Editing an antibody Fv against a Carboxylicivirga helix-turn-helix regulator

The target is a helix-turn-helix transcriptional regulator from Carboxylicivirga, possibly one domain of it: MNFLTQMERYERIILLIKRKATGTPEQLAKRLDISESTLYEHIRVLKERGAQIEYCACRQTYVLHNDFTIVFGESYN

Starting Fv, numbered sequentially along each chain: VH: QVQLVQSGAEVKETGESLNISCKVSGNSSTKYWISWVRQMPGNGLEWMGRIYLLDSNKNYRPSFQGHVTISADKSTSTAYLQWRSLKASDTAMYYCAREGELYSRRGFYIYAFDIWGQGTMVTVSS VL: EIVMTQSPLTLPVTPGAPASISCRSSQSLLFSNVYQLLDWYLQKPGQSPQLLIYLASNRFSGVPDRFSGSGSGTDFTLKISRVEAEDVGVYYCMQNLREPDFGQGTRLEIK

The predicted pose of the binder on its target:
Amino acid sequence: MNFLTQMERYERIILLIKRKATGTPEQLAKRLDISESTLYEHIRVLKERGAQIEYCACRQTYVLHNDFTIVFGESYN
Amino acid sequence: QVQLVQSGAEVKETGESLNISCKVSGNSSTKYWISWVRQMPGNGLEWMGRIYLLDSNKNYRPSFQGHVTISADKSTSTAYLQWRSLKASDTAMYYCAREGELYSRRGFYIYAFDIWGQGTMVTVSS
Amino acid sequence: EIVMTQSPLTLPVTPGAPASISCRSSQSLLFSNVYQLLDWYLQKPGQSPQLLIYLASNRFSGVPDRFSGSGSGTDFTLKISRVEAEDVGVYYCMQNLREPDFGQGTRLEIK
Repeated sequence: MNFLTQMERYERIILLIKRKATGTPEQLAKRLDISESTLYEHIRVLKERGAQIEYCACRQTYVLHNDFTIVFGESYN
Repeated sequence: QVQLVQSGAEVKETGESLNISCKVSGNSSTKYWISWVRQMPGNGLEWMGRIYLLDSNKNYRPSFQGHVTISADKSTSTAYLQWRSLKASDTAMYYCAREGELYSRRGFYIYAFDIWGQGTMVTVSS
Repeated sequence: EIVMTQSPLTLPVTPGAPASISCRSSQSLLFSNVYQLLDWYLQKPGQSPQLLIYLASNRFSGVPDRFSGSGSGTDFTLKISRVEAEDVGVYYCMQNLREPDFGQGTRLEIK
């Protein structure tokens, strides 16, 4: 797995969370074509970077409680 | 060619139940959302909620939560919008729309309503 | 909820003249420092809405090049360089950063 593919996956996860459109952890992992353990690792990394992510069981979606933006440092050349 | 085909117009009375449908035809996967959008007479567009066809995960605009139910049958590629008890204020045109993948630079996917159904007019009288 | 405010609400235009429609969001629509998650739709009389512009500035397939979109953050504009009779209808902006919210619509009319 190259670096760009992992960063694009993080972007997709954050967008789906902002949209309240992830589903359960199992459903999200299937949509991303990854294992649940890989998904939990990605969620952990995002939390370590400052995303206030919570899984809401009643709505069956991850939710984001802060104004978080993931930034890739090579957008200039 | 993918098309969204909605069930026909409905004339109902307050308190009745209703189920309207949106069938996806053509060569398409189930890995996308179908949204329902309401347009009350003389008014603009209002997003109601969406469902992911593959796994039936859904979310609603809070004002519609509990009043309508969105469901899907992936074996027939059909999404449904259901009321248990119609109100006169439910009189509106209802559209379904697909969120398609439009941009994939570096594998990033953007979603927009690229395909719309023809609409289902629902008229609810007292 | 992100409030989407369009102006003007009604836009009468002489055939062949340019038109400009404004859309302002209550929050920035910037995602990942590069993507403006703002779409434009047209609903012609008696028809379903149709996608015109996505990511603020990208024309959808089959949309004439007289349509262009611009803007960033909270301020967006749809422009039609030369309005034609077939352009009559209601134009909606929509944020697609979160749960979708539409603007109230701009009715374009030929005068």

All structures and binding outcomes here come from computation, not measurement.

1. VH Asn57→Asp. This CDR-H2 asparagine rests against target Gly23 and hydrogen-bonds to the backbone of Gly23 and Gln60. Following the edit, the complex is predicted to be less stable, so the starting design remains the running best. The pose changes, with the aspartate forming a salt bridge to target Lys20. Aspartate lacks the amide's hydrogen-bond donor, which may explain why the original anchoring is lost.

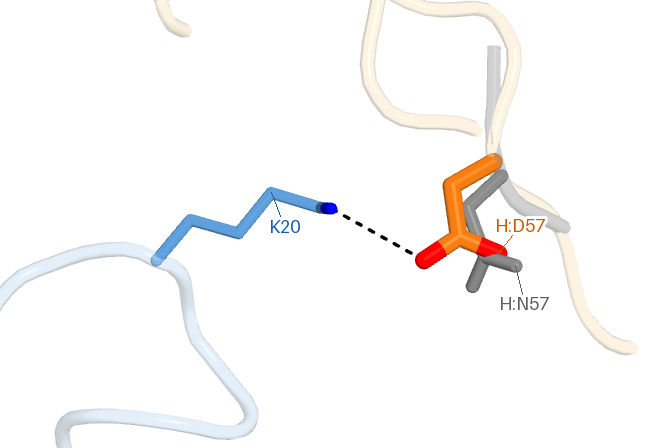
VH Asn57→Asp near target Lys20, with the old binder overlaid on the new pose, the old side chain gray, the new one orange and target residues blue. The close-ups each come from a single predicted structure, whose polar contacts are dashed; a bond that most other predictions lack is treated as absent in the text.

2. VH Tyr111→Gln / VL Leu37→Asp / VL Glu99→Asp. The CDR-H3 tyrosine hydrogen-bonds to target Arg12, the CDR-L1 leucine grazes Leu15, and the CDR-L3 glutamate pairs with Lys20 and Arg59. Set against the running best, the variant's predicted binding is far inferior. No reliable pose emerges. Charge beside a hydrophobic patch, a lost ring and a shorter acid could each contribute.

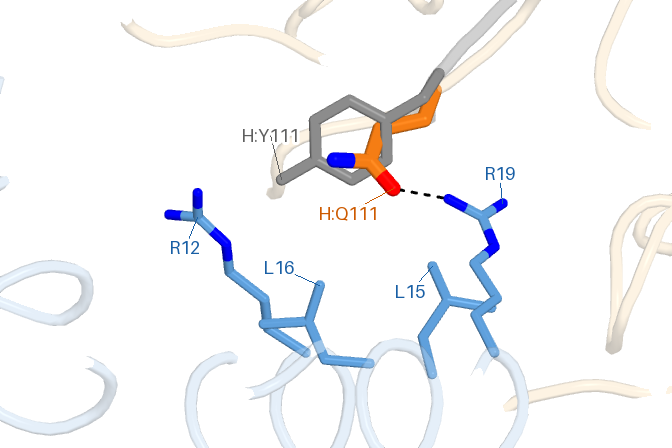
VH Tyr111→Gln with target Arg12, Leu15, Leu16 and Arg19.

3. VH Tyr52→Asp / VH Arg106→Asn / VL Phe31→Asp. The tyrosine lies against target Arg31, the arginine pairs with Glu74, and the CDR-L1 phenylalanine covers Glu11, Ile14, Leu15 and Lys18. The computed annotation is strongly affinity-reducing. In a different pose, VH Asp52 pairs with target Lys20, VL Asp31 pairs with Arg12 and Arg31, and VH Asn106 makes a backbone hydrogen bond to Gln27. The new salt bridges apparently cannot replace the aromatic packing.

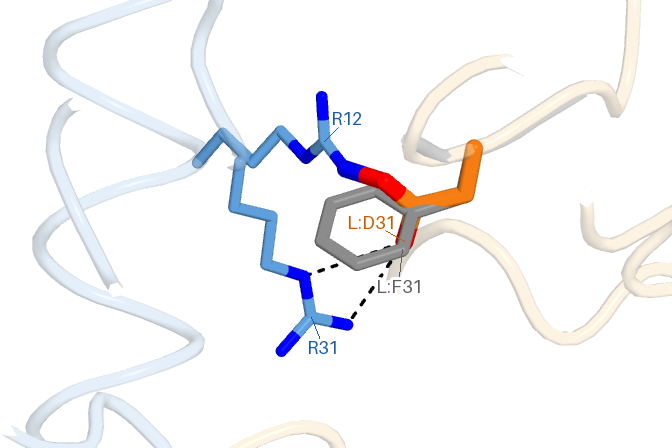
VL Phe31→Asp with target Arg12 and Arg31, the old binder overlaid on the new pose.

4. VL Arg98→Gln. This CDR-L3 arginine sits close to another positive charge, target Lys18. The modelled interface after the edit is plausibly more stable, and this becomes the running best. Glutamine only brushes target Lys18 and Arg19, and VL Asn96 loses its backbone hydrogen bond to Arg19. The gain therefore probably comes from relieving repulsion.

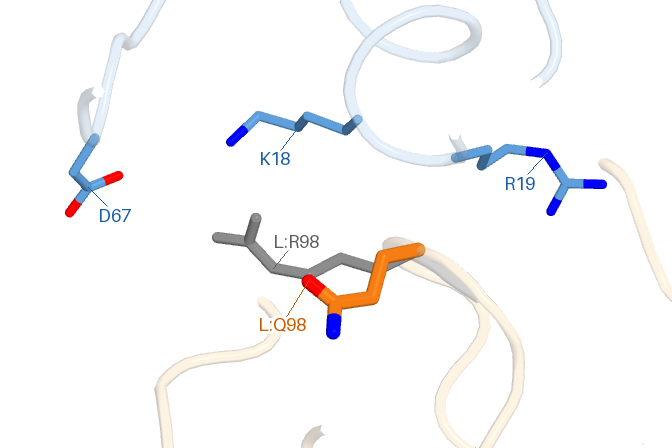
VL Arg98→Gln with target Lys18, Arg19 and Asp67.

5. VH Asp55→Ser / VH Arg106→Lys. The CDR-H2 aspartate contacts target Gln27 and forms a salt bridge with Arg31, while the CDR-H3 arginine now just skims Leu4 and Glu8. What the pair does, basically, is reduce predicted binding by a lot. Serine hardly reaches the aspartate's partners, lysine makes a backbone hydrogen bond to target Glu8, and VH Asn57 loses its bonds to Gly23 and Gln60. The missing salt bridge is a likely cause, though it is not isolated.

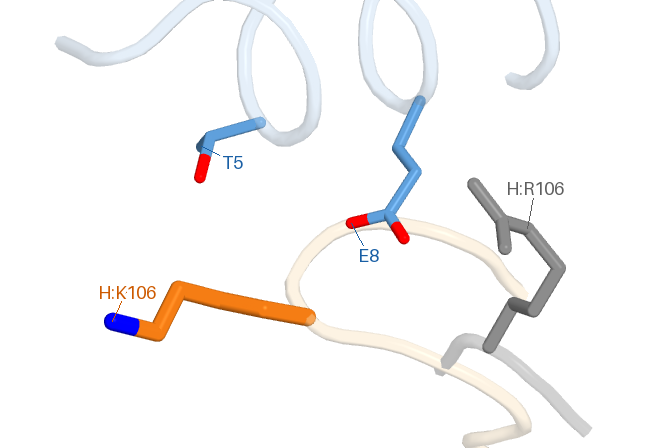
VH Arg106→Lys with target Thr5 and Glu8, the old binder overlaid on the new pose.

6. VH Phe108→Trp / VL Asn96→His / VL Leu97→Val. The CDR-H3 phenylalanine lies across target Glu11, Arg12 and Leu15. In CDR-L3, the asparagine hydrogen-bonds to target Arg19 and the leucine grazes Leu15, Lys18 and Arg19. Taken together, the edits appear binding-neutral in the prediction and are not kept. Tryptophan packs only against target Arg12, while histidine and valine make slight contact. A salt bridge gained between VH Glu101 and target Arg12 may offset the losses.

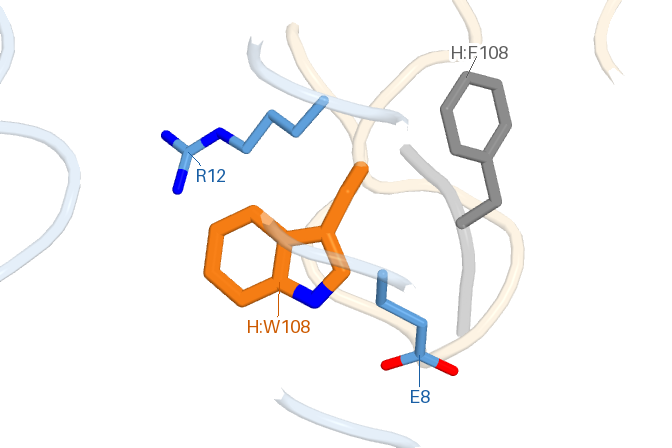
VH Phe108→Trp with target Glu8 and Arg12, the old binder overlaid on the new pose.

7. VH Trp33→Phe / VH Tyr103→Arg / VL Leu37→Met. The CDR-H1 tryptophan sits against target Leu16 and Ala21, the CDR-H3 tyrosine has no lasting contact, and the leucine only just reaches Leu15. Following these edits, the complex is predicted to be more stable, and all three carry forward. Phenylalanine keeps the tryptophan's partners, arginine stays clear of the target, and methionine packs properly against Leu15. VH Asn57 gains a hydrogen bond to target Gln27, and VL Asn96 regains its backbone bond to Arg19. Flexible methionine may fit better, but no edit can be credited individually.

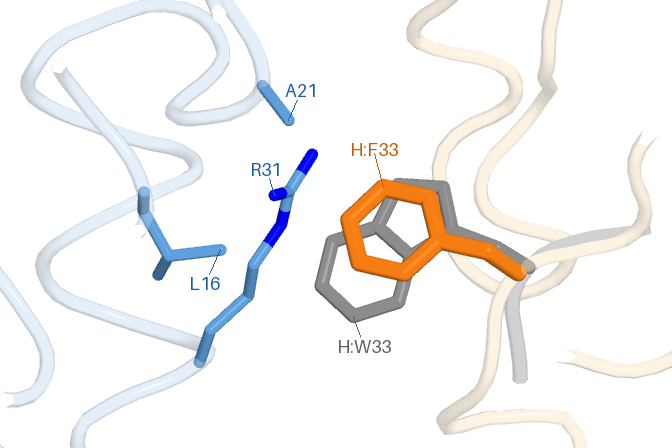
VH Trp33→Phe with target Leu16, Ala21 and Arg31.

8. VH Phe108→Leu / VH Tyr109→Ile. In the running best, the phenylalanine contacts target Glu11 and Leu15, and the tyrosine leans on Arg12. Set against that design, the variant's predicted binding is indistinguishable, and it is not adopted. Leucine keeps the Glu11 contact, while isoleucine only brushes Arg12 and Leu15. Neither ring seems indispensable.

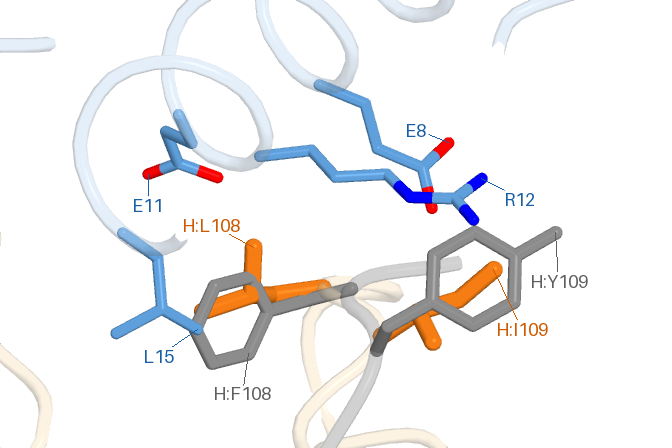
VH Phe108→Leu / VH Tyr109→Ile with target Glu8, Glu11, Arg12 and Leu15.

9. VH Tyr52→Lys / VH Gly107→Ser / VH Tyr111→Asp. The old residues respectively rest against target Arg31, skim Glu8, and cover Leu15 and Arg19. The predicted annotation is severely affinity-reducing. The model cannot place this Fv with confidence. Lysine facing target Arg31 and aspartate beside Leu15 are both plausible problems, and serine could restrict the loop.

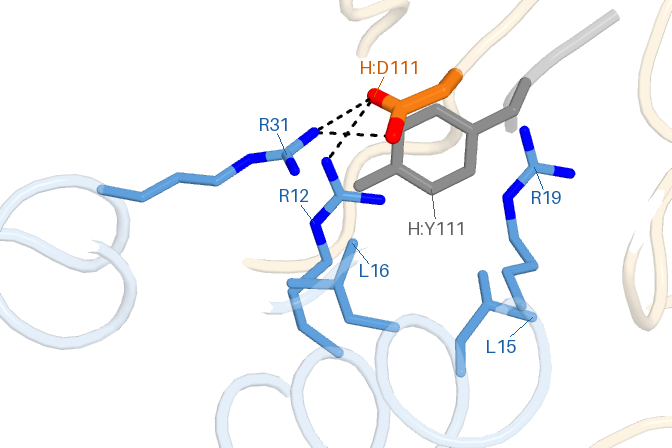
VH Tyr111→Asp with target Arg12, Leu15, Leu16, Arg19 and Arg31.

10. VL Asn58→Lys. This CDR-L2 asparagine makes no consistent contact with the target. The modelled interface after the edit is plausibly as stable as before, so the running best stands. Lysine also stays out of reach, which fits the neutral result, although VH Asn57 loses its bond to the target Gly23 backbone.

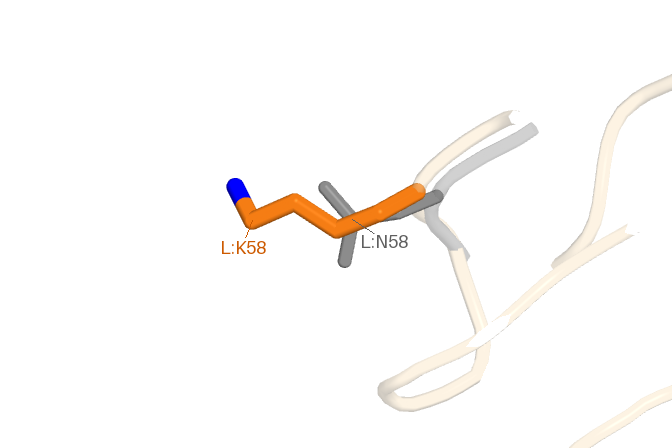
VL Asn58→Lys, with no target residue near enough to draw.

11. VH Tyr109→Ile. The tyrosine lies against target Arg12. What this edit does, basically, is leave predicted binding as it was, and it is not kept. Isoleucine makes only glancing contact with target Glu8, Arg12 and Leu15. VH Tyr111 picks up a hydrogen bond to Arg12, perhaps compensating.

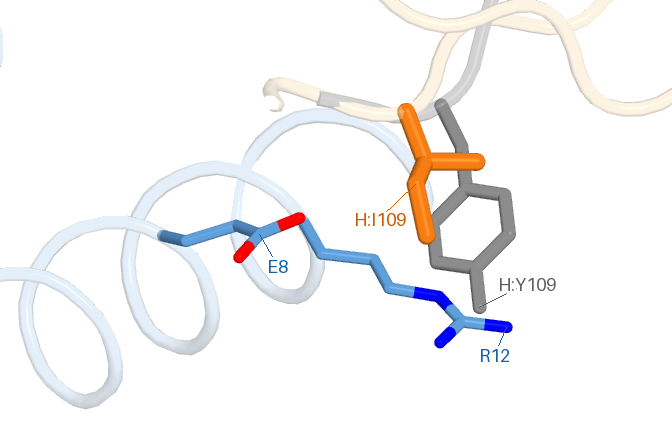
VH Tyr109→Ile with target Glu8 and Arg12.

12. VH Tyr52→Phe / VH Lys58→Arg. The tyrosine contacts target Arg31, and the lysine grazes Arg59. Taken as a pair, the edits appear binding-neutral in the model, leaving the running best unchanged. Phenylalanine holds the Arg31 contact, while the new arginine finds no regular partner. This suggests that the ring at VH 52 matters more than its hydroxyl.

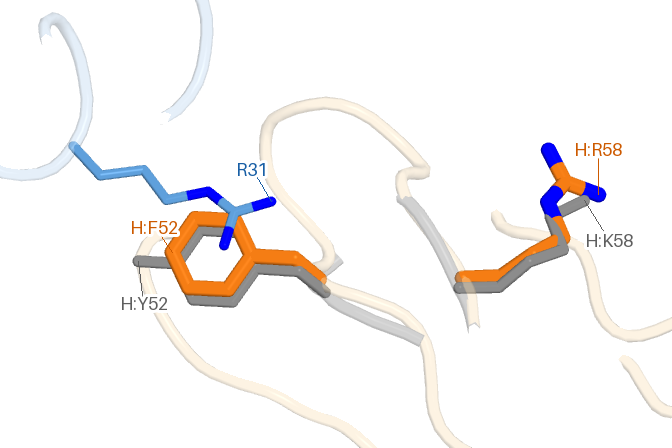
VH Tyr52→Phe / VH Lys58→Arg with target Arg31.

13. VH Phe108→Leu / VL Asn58→Lys. The phenylalanine sits against target Glu11 and Leu15, and the asparagine is away from the interface. Following these edits, the complex is predicted to be more stable, making this the running best. Leucine keeps both contacts, lysine makes none, and VH Arg106 now reaches target Phe72. The lysine was neutral alone, and the leucine was neutral alongside VH Tyr109→Ile. Leucine may fit best with that tyrosine retained, but the contacts do not fully explain the gain.

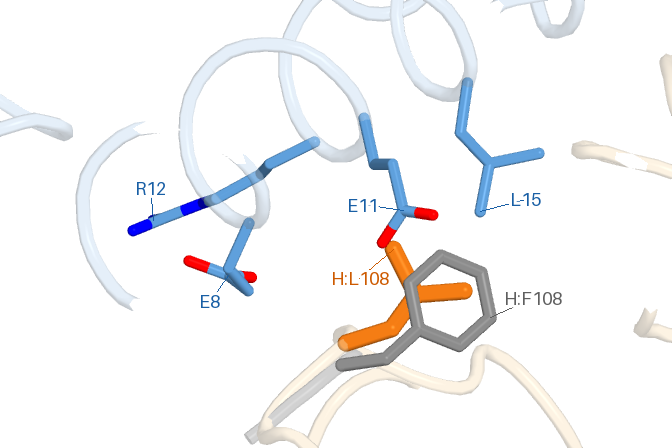
VH Phe108→Leu with target Glu8, Glu11, Arg12 and Leu15.

14. VL Met37→Phe. The methionine packs against target Leu15. Set against the running best, the variant's predicted binding is inferior, and methionine stays. Phenylalanine still touches Leu15, but VH Leu108 loses its own contact there, and VH Tyr109 loses a hydrogen bond to target Arg12. The rigid ring probably crowds CDR-H3.

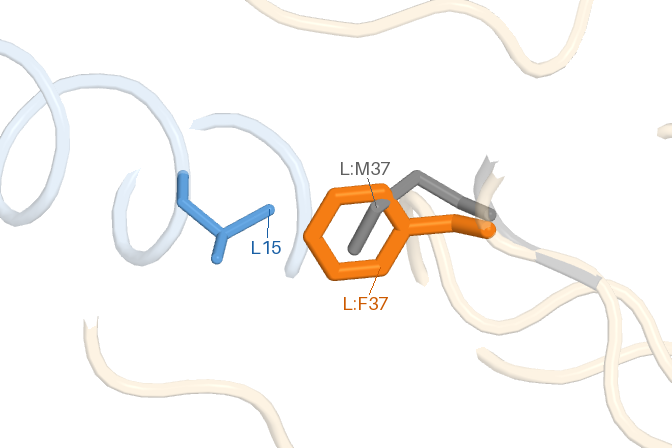
VL Met37→Phe with target Leu15.

15. VH Arg50→Asp / VH Leu108→Glu / VL Phe31→Tyr. The CDR-H2 arginine hydrogen-bonds to the backbone of target Arg19, despite their like charges. The leucine contacts target Glu11 and Leu15, and the phenylalanine spans Glu11, Ile14, Leu15 and Lys18. The computed annotation is heavily affinity-reducing. No dependable pose is found. Aspartate cannot donate the arginine's hydrogen bond, glutamate would face target Glu11, and tyrosine may bury a hydroxyl, so blame cannot be assigned.

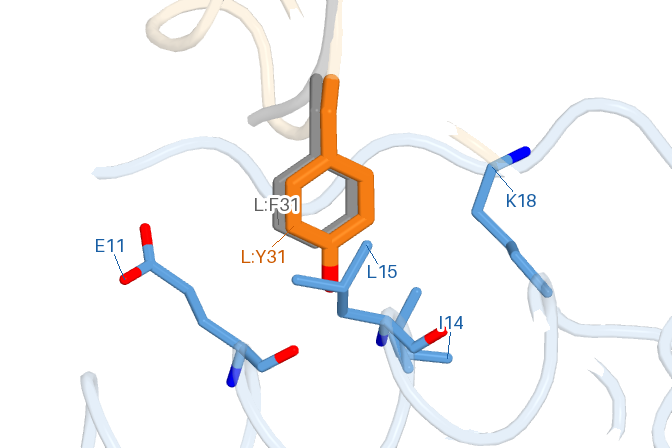
VL Phe31→Tyr with target Glu11, Ile14, Leu15 and Lys18, the variant overlaid on the earlier pose.

16. VH Glu99→Gly / VH Leu108→Phe / VL Glu99→Arg. The VH glutamate forms a salt bridge with target Arg19, the VL glutamate forms one with Lys20, and the leucine touches Glu11 and Leu15. The modelled interface after these edits is plausibly far less stable. The pose is left unresolved. Phenylalanine at VH 108 was compatible with earlier designs, so removing one acid and reversing the other's charge is the likelier explanation.

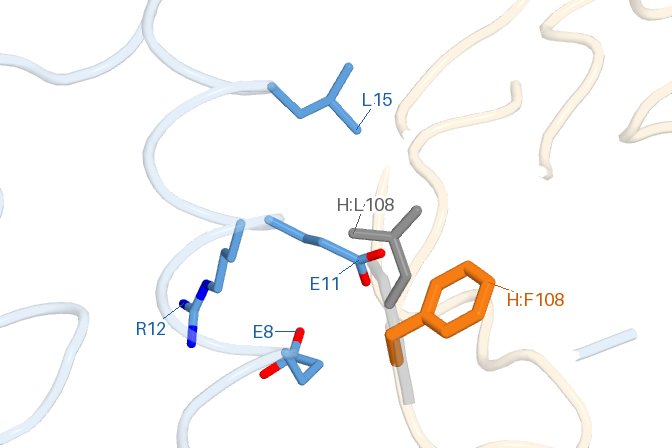
VH Leu108→Phe with target Glu8, Glu11, Arg12 and Leu15, the variant overlaid on the earlier pose.

17. VH Asn57→Leu / VL Ser32→Ile. The asparagine hydrogen-bonds to target Gln27 and the backbone of Gly23 and Gln60, while the CDR-L1 serine hydrogen-bonds to Glu11. What the pair does, basically, is cut predicted binding sharply. Leucine still touches target Gly23 and isoleucine touches Glu11, but neither side chain can hydrogen-bond. VH Phe33 also loses contact with target Leu16. These sites seem to need polar partners.

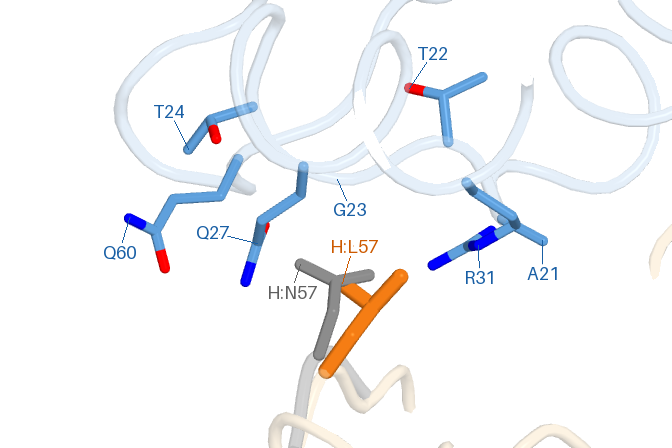
VH Asn57→Leu with target Gly23, Gln27, Gln60 and nearby residues.

The best design overall is variant 13, predicted to bind far better than the start, with a confidently modelled interface. It carries VH Trp33→Phe / VH Tyr103→Arg / VH Phe108→Leu / VL Leu37→Met / VL Asn58→Lys / VL Arg98→Gln.

Final sequence: VH: QVQLVQSGAEVKETGESLNISCKVSGNSSTKYFISWVRQMPGNGLEWMGRIYLLDSNKNYRPSFQGHVTISADKSTSTAYLQWRSLKASDTAMYYCAREGELRSRRGLYIYAFDIWGQGTMVTVSS VL: EIVMTQSPLTLPVTPGAPASISCRSSQSLLFSNVYQMLDWYLQKPGQSPQLLIYLASKRFSGVPDRFSGSGSGTDFTLKISRVEAEDVGVYYCMQNLQEPDFGQGTRLEIK

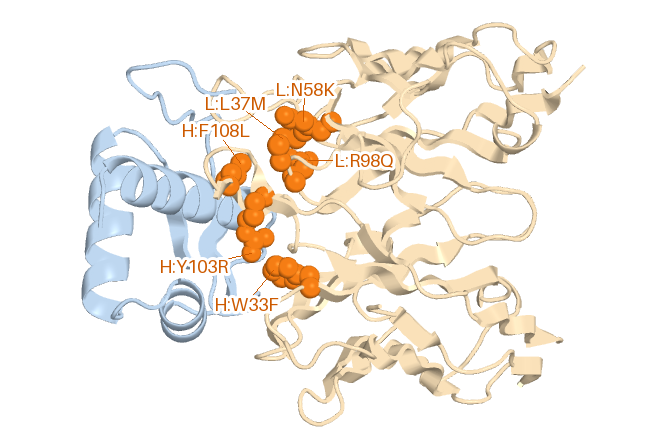
The final complex, with the target pale blue, the binder pale orange and side chains that differ from the start as orange spheres.

For this target, the predictions favor a close hydrophobic fit around helical Ile14, Leu15 and Leu16, supplied by VL Phe31, VL Met37, VH Phe33, VH Leu108 and VH Tyr111. Flexible methionine suits VL 37 better than a bulky ring. Every variant placing an acid among these residues fares badly, though always with other edits present.

Around that patch, they favor matched charges: VH Glu99 for target Arg19, VL Glu99 for Lys20, and VH Asp55 for Arg31, with an aromatic ring at VH 52 alongside. Neutral glutamine is preferred to arginine at VL 98, beside target Lys18. They also favor keeping hydrogen-bond donors: VH Asn57 for the target's Gly23 and Gln60 backbone, VH Arg50 for the Arg19 backbone, and VL Ser32 for Glu11. VH 109 is more forgiving.

The edits to avoid, by these predictions, are those that crowd target Leu15, strip acids from opposite its basic residues, or trade established packing and hydrogen bonds for a new charge.